Mutating a Nanobody Against a Cupin Type-2 Domain-Containing Protein

The surface our nanobody covers on this cupin type-2 domain-containing protein is a patch of strands and adjoining loops, where hydrophobic side chains lie among polar and acidic ones. Every structure and binding effect described here is computed rather than measured.

The target: MTSHPAEPAAARARPADELASSLKRTEVQHSSSSIPGRDIVQVLTEIPVGVESGWHFHPGEEVGYIMSGTVQMQIRGQDTLILDAGDGFLIPPRTPHNALDLGPGTGRMLSTYIVEVGEPVATLVT

The starting nanobody: DVQLVESGGGLVQAGGSLRLSCAASGFTFPPYLEYWGRQAPGKGREWVSGIHISDGSTAYASSVKGRFTISRDNAKNTLYLQMNNLKPEDTALYYCARVDRLPDGRKLDYWGQGTQVTVSS

Residues are numbered sequentially along each chain, without an antibody numbering scheme. Each candidate is made from the parent sequence, meaning the best design so far.

Q: Binder Ala59, in CDR2, rests against target Val49 and Pro104. What is the binding consequence of Ala59Phe?

A: Reduced binding is predicted, and the candidate cannot be placed reliably on the target. A phenyl ring may be too large for a spot that suits a methyl group.

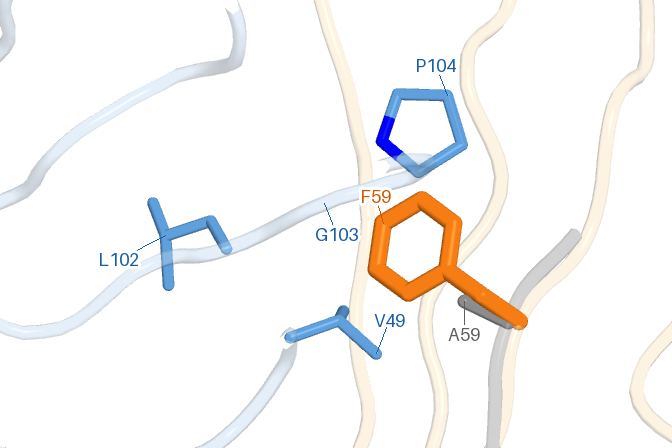
Ala59Phe is laid onto the parent's pose, with the old side chain gray, the new one orange, and target Val49, Leu102, Gly103 and Pro104 blue. In every panel, a dashed line is a polar contact in that particular model; the text follows the consensus of the predictions, so the two can differ.

Q: In the binder's CDR3, Arg101 forms a salt bridge with target Asp84, while Lys107 pairs with Asp84 and Asp87 and touches Ile82. Is Arg101His with Lys107His a downgrade?

A: Yes, a large predicted downgrade, with no dependable bound structure. Histidine is shorter and mostly neutral, so the salt bridges are probably lost, though we cannot divide the blame.

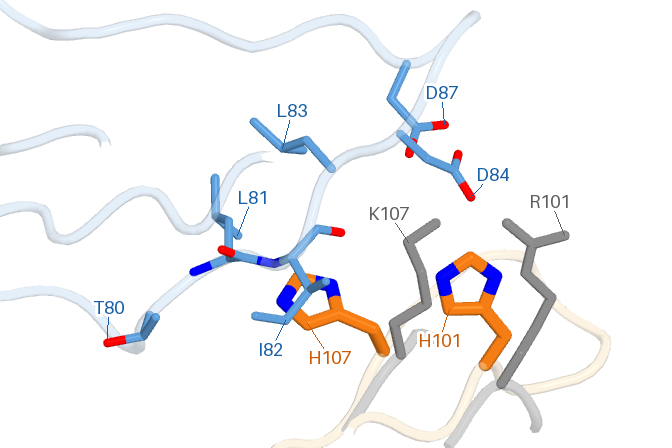
Arg101His and Lys107His are laid onto the parent's pose near target Ile82, Asp84 and Asp87.

Q: Binder Tyr35, in CDR1, hydrogen-bonds to target Gln72 and leans on Leu102. Does Tyr35His affect binding?

A: It seems to: predicted binding weakens, and the binder's placement becomes uncertain. The smaller, more polar ring may cover Leu102 less well and fall short of Gln72.

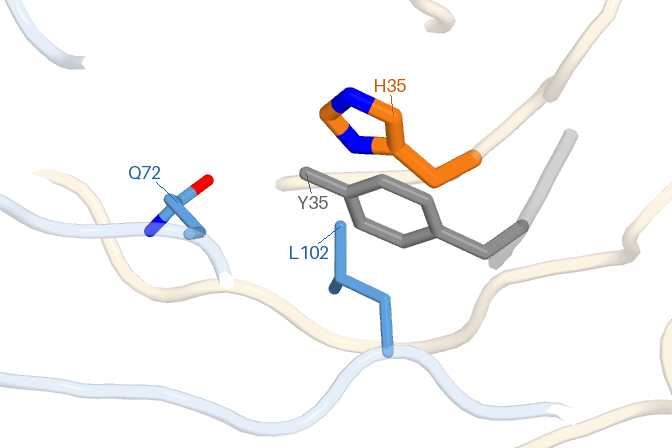
Tyr35His appears beside target Gln72 and Leu102.

Q: Binder Ser57, in CDR2, touches target Pro104. Might Ser57Phe bind more poorly?

A: Yes, poorer binding is expected. No clear bound arrangement emerges. Aromatic rings often stack well on proline, but this position may not present one suitably.

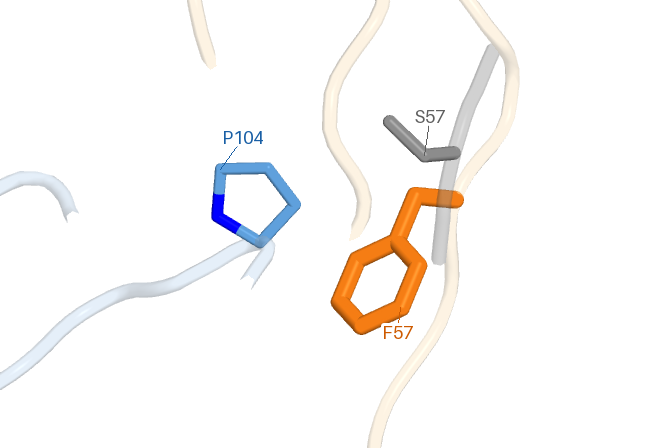
Ser57Phe is shown with target Pro104.

Q: In the binder's CDR3, Asp100 has no lasting contact with the target, and Asp109 lies against target Ile82. What is the net effect of Asp100Ala with Asp109Glu?

A: A large net gain in predicted binding, and both mutations enter the parent sequence. Glu109 keeps the Ile82 contact and hydrogen-bonds to target Gln72, while Ala100 stays out of the interface. Binder framework residue Arg45 gains a salt bridge with target Glu52 and hydrogen bonds to Gln72 and Gln74. Glutamate's reach may help, or removing a charge may settle the loop; this pair cannot tell us which.

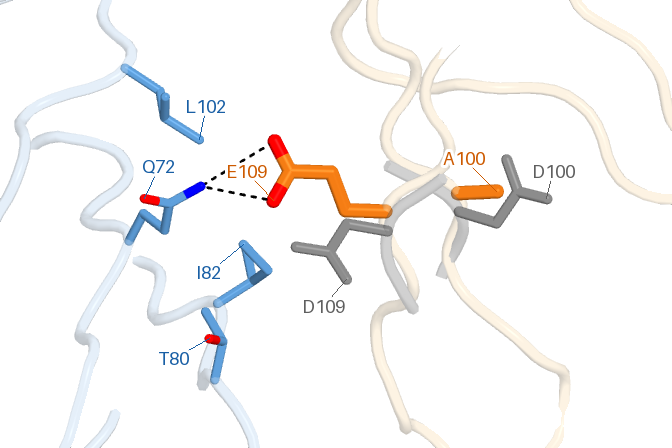
Asp100Ala and Asp109Glu appear with target Gln72, Thr80, Ile82 and Leu102.

Q: Binder Leu33, in CDR1, sits against target Thr70 and Leu102. Binder Lys107 now adds a hydrogen bond with the target's Ile82 backbone to its earlier contacts. True or false: Leu33His with Lys107Tyr would outperform the parent sequence.

A: False, it is predicted to underperform badly, with no trustworthy pose. Losing a hydrophobic contact, a positive charge or both could explain this.

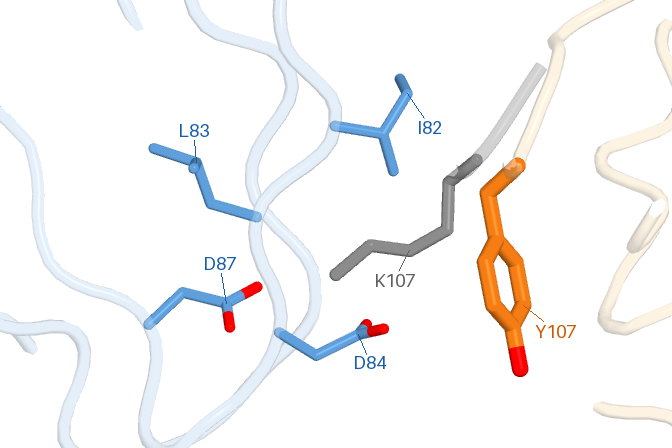
Lys107Tyr is laid onto the parent's pose near target Ile82, Asp84 and Asp87.

Q: Binder Val99, in CDR3, contacts target Ile82. How would you sum up the effect of Val99Leu?

A: Predicted binding is essentially unaltered, so valine stays. Leucine reaches target Leu102 as well as Ile82, but the extra contact apparently adds little.

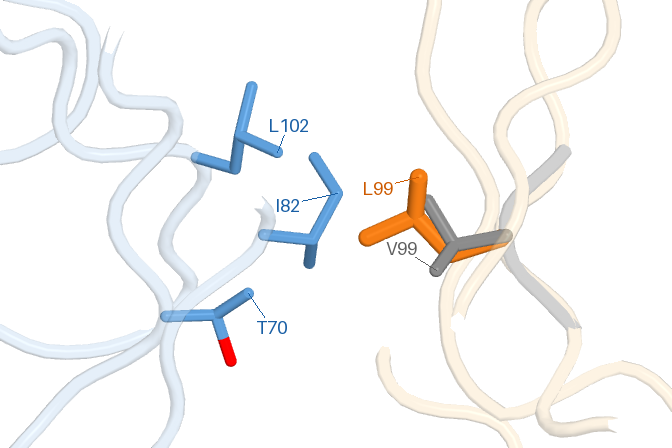
Val99Leu is shown among target Thr70, Ile82 and Leu102.

Q: Return to binder Leu33, against target Thr70 and Leu102. Should Leu33His alone count as a downgrade?

A: Yes, a severe one by prediction, leaving the binding mode unresolved. This spot probably needs a nonpolar side chain of leucine's shape. Leu33His could therefore account for the earlier paired loss, and the cost of Lys107Tyr remains unknown.

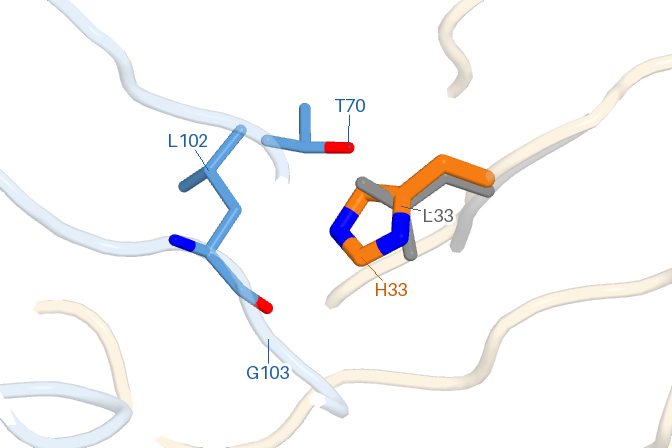
Leu33His appears beside target Thr70, Leu102 and Gly103.

Q: Binder Ala59 meets target Val49 and Pro104, and binder Lys107 holds target Ile82, Asp84 and Asp87. Does Ala59Leu with Lys107Trp change binding?

A: It seems to: computed binding weakens sharply, and no convincing complex forms. Tryptophan cannot make lysine's salt bridges, and leucine may crowd the target's loops; either could be responsible.

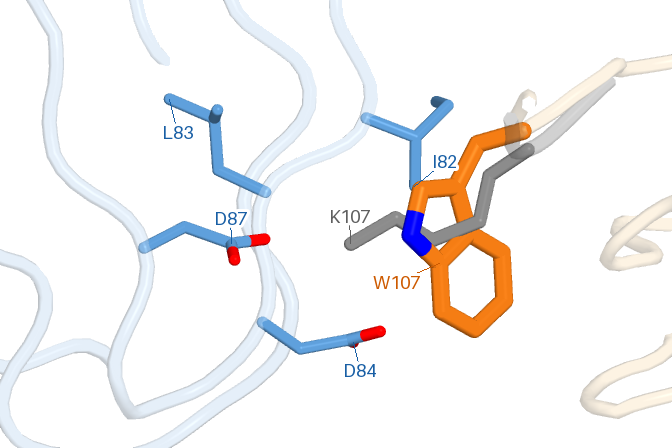
Lys107Trp is laid onto the parent's pose beside target Ile82, Asp84 and Asp87.

Q: Binder Arg101 pairs with target Asp84, and binder Glu109 engages target Gln72 and Ile82. Would you expect poorer binding from Arg101Asn with Glu109Phe?

A: Yes, far poorer binding is expected, and the binder finds no reliable position. Asparagine lacks the charge for a salt bridge and a phenyl ring cannot replace glutamate's hydrogen bond, so both may contribute.

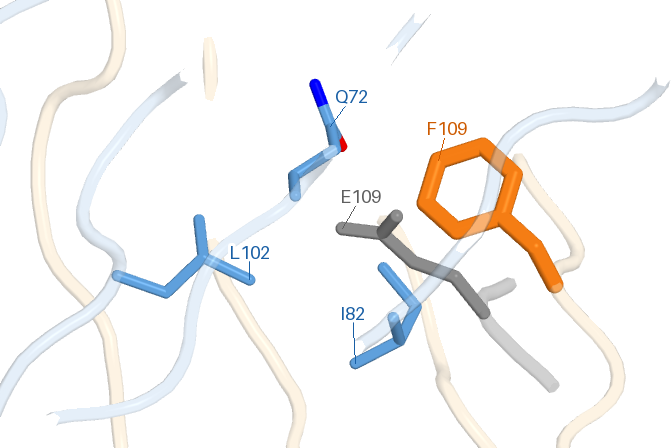
Glu109Phe is shown with target Gln72, Ile82 and Leu102.

Q: Binder Tyr32, in CDR1, touches and hydrogen-bonds to target Asp84, while binder Glu109 meets target Gln72 and Ile82. What is the net effect of Tyr32Ile with Glu109Asp?

A: Essentially none is predicted, and the parent sequence stands. Ile32 lets go of the target, Asp109 keeps both of glutamate's contacts, and binder Lys107 picks up target Leu83. Unless the mutations offset each other, Tyr32 is dispensable and the earlier gain may owe more to Asp100Ala than to glutamate's length.

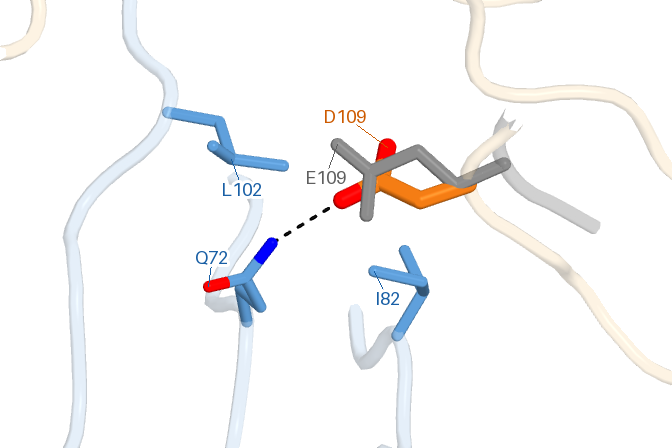
Glu109Asp appears with target Gln72, Ile82 and Leu102.

Q: Binder His52, in CDR2, rests on target Pro104. True or false: His52Ser would outperform the parent sequence.

A: True, it is predicted to bind better, and Ser52 is carried forward. Serine touches the same proline, so the contacts do not explain the gain. Perhaps the histidine ring fits awkwardly here.

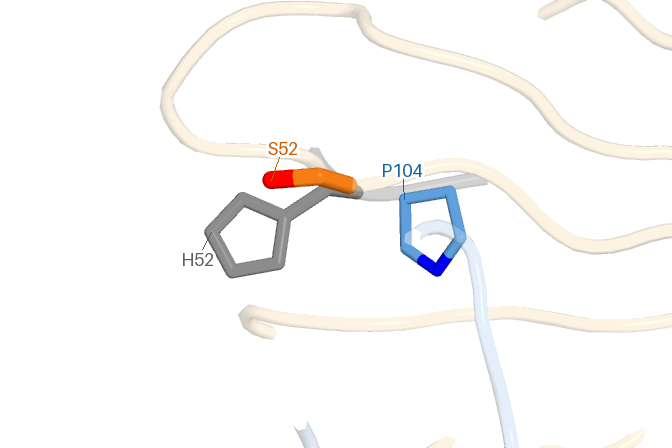
His52Ser is shown beside target Pro104.

Q: Binder Ser57 now only grazes target Pro104, while binder Ala59 sits against Val49 and Pro104. What does Ser57Trp with Ala59Trp do to binding?

A: Greatly reduced binding is predicted. Trp57 finds no stable partner, although Trp59 adds contacts with target Leu102 and Gly103, including a hydrogen bond to the Leu102 backbone. Binder Tyr35 and Lys107 also gain contacts, but framework Trp47 loses its packing and backbone hydrogen bond with Leu102, and binder Ser52 leaves Pro104. The added bulk seems to displace useful neighbours.

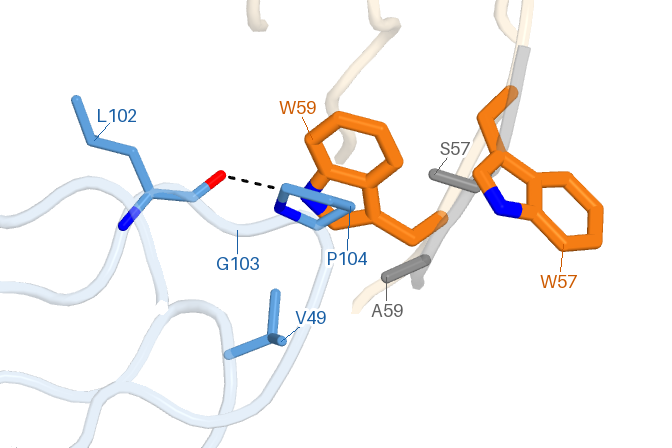
Ser57Trp and Ala59Trp appear with target Val49, Leu102, Gly103 and Pro104.

Q: Binder Tyr35 leans on target Leu102, and binder Arg101 pairs with target Asp84. Is Tyr35Trp with Arg101Glu a step down?

A: Yes, a predicted step down. Trp35 still meets Leu102, but Glu101 disengages, and binder Lys107 loses its hydrogen bond to the target's Ile82 backbone. Placing an acid near Asp84 is a plausible cause, though the tryptophan may share the blame.

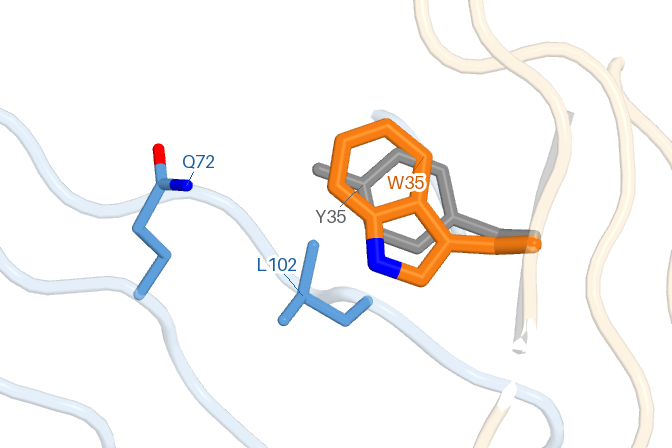
Tyr35Trp is shown beside target Gln72 and Leu102.

Q: Binder Ser57 just brushes target Pro104. Does Ser57Thr affect binding?

A: It doesn't appear to in the prediction, so serine stays. Threonine sits more fully against Pro104, suggesting room for a methyl group but little reward for it.

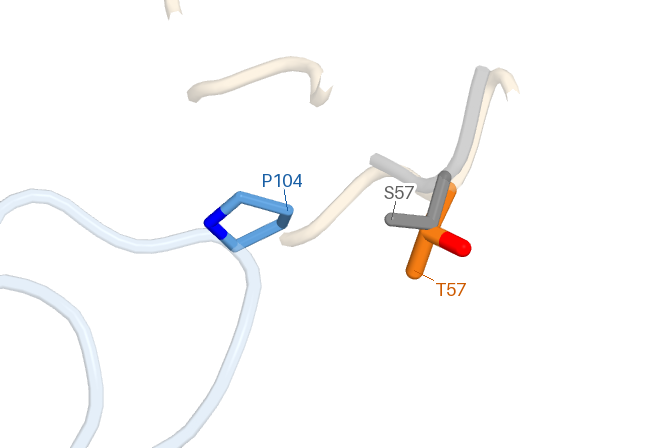
Ser57Thr appears next to target Pro104.

Q: The binder's Asp104, in CDR3, makes no consistent contact with the target. Might Asp104Ser bind more poorly?

A: Yes, poorer binding is expected. Serine makes no consistent contact either, so the interface offers no explanation. The aspartate may help shape the loop that carries Arg101 and Lys107.

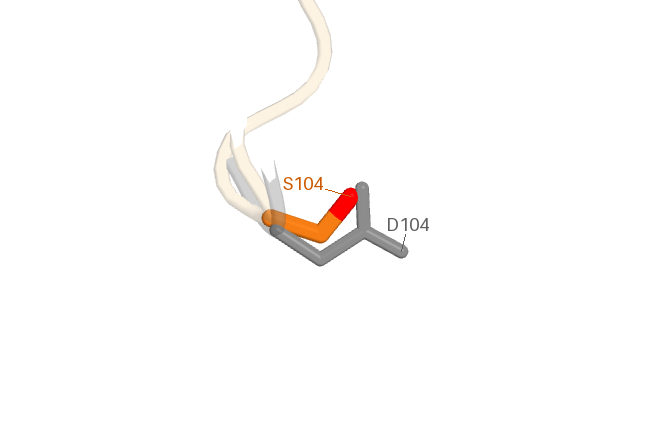
Asp104Ser is shown with no target residue near enough to draw.

Q: Binder Ser52 touches target Pro104. What is the net effect of Ser52Val?

A: A net loss in modelled binding. Valine keeps the proline contact and binder Lys107 gains packing against target Asp84, but binder Tyr32 loses its packing there and Trp47 loses its hold on target Leu102. Branching close to the backbone may shift how the binder sits.

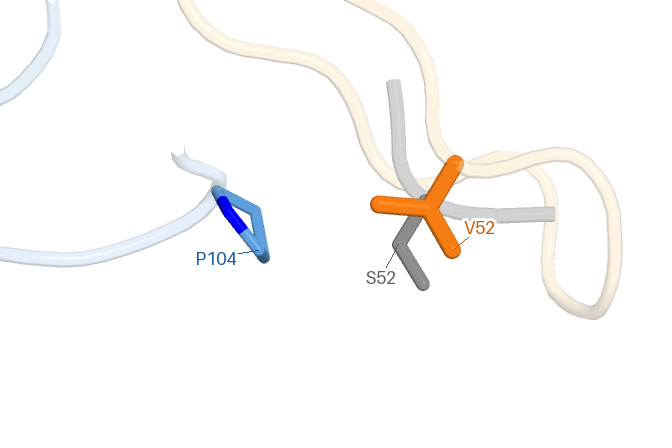
Ser52Val is shown with target Pro104.

Q: Start again from binder Ser52 against target Pro104. True or false: Ser52Met would outperform the parent sequence.

A: False, the two are predicted roughly to tie, and serine remains. Methionine also touches Pro104, while binder Lys107 trades its backbone hydrogen bond for packing against target Leu83 and Asp84. Since a long, flexible chain is tolerated, shape probably matters more here than size.

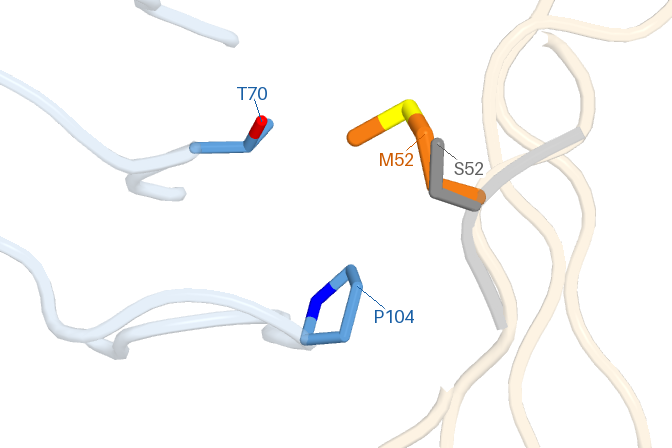
Ser52Met appears with target Thr70 and Pro104.

The best design overall carries His52Ser, Asp100Ala and Asp109Glu. It is predicted to bind far better than the starting nanobody, with moderate confidence in the modelled interface.

Its sequence: DVQLVESGGGLVQAGGSLRLSCAASGFTFPPYLEYWGRQAPGKGREWVSGISISDGSTAYASSVKGRFTISRDNAKNTLYLQMNNLKPEDTALYYCARVARLPDGRKLEYWGQGTQVTVSS

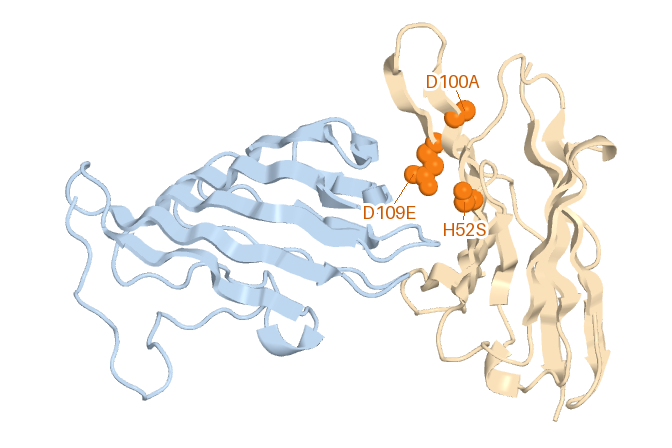
The whole final complex shows the target in pale blue and the binder in pale orange, with side chains that differ from the start as orange spheres.

So what does this target want from a binder? The predictions favor nonpolar and aromatic cover for its hydrophobic residues: binder Leu33, Tyr35 and Trp47 around target Leu102, and valine or leucine at binder position 99 against target Ile82. They also favor positive charge opposite its acids, with binder Arg101 and Lys107 at the Asp84 and Asp87 patch, and Arg45 facing target Glu52. Either acidic side chain at binder position 109 can hydrogen-bond to target Gln72 when Ala100 is present.

Near target Pro104, the predictions favor serine or methionine at binder position 52, serine or threonine at 57, and alanine at 59. They argue against large aromatics at 57 and 59, histidine at 33, 35 or 52, and valine at 52. Removing the positive charges at 101 and 107 also looks costly, though that evidence comes only from paired mutations. Finally, they favor keeping binder Asp104, even though it has no steady partner on the target.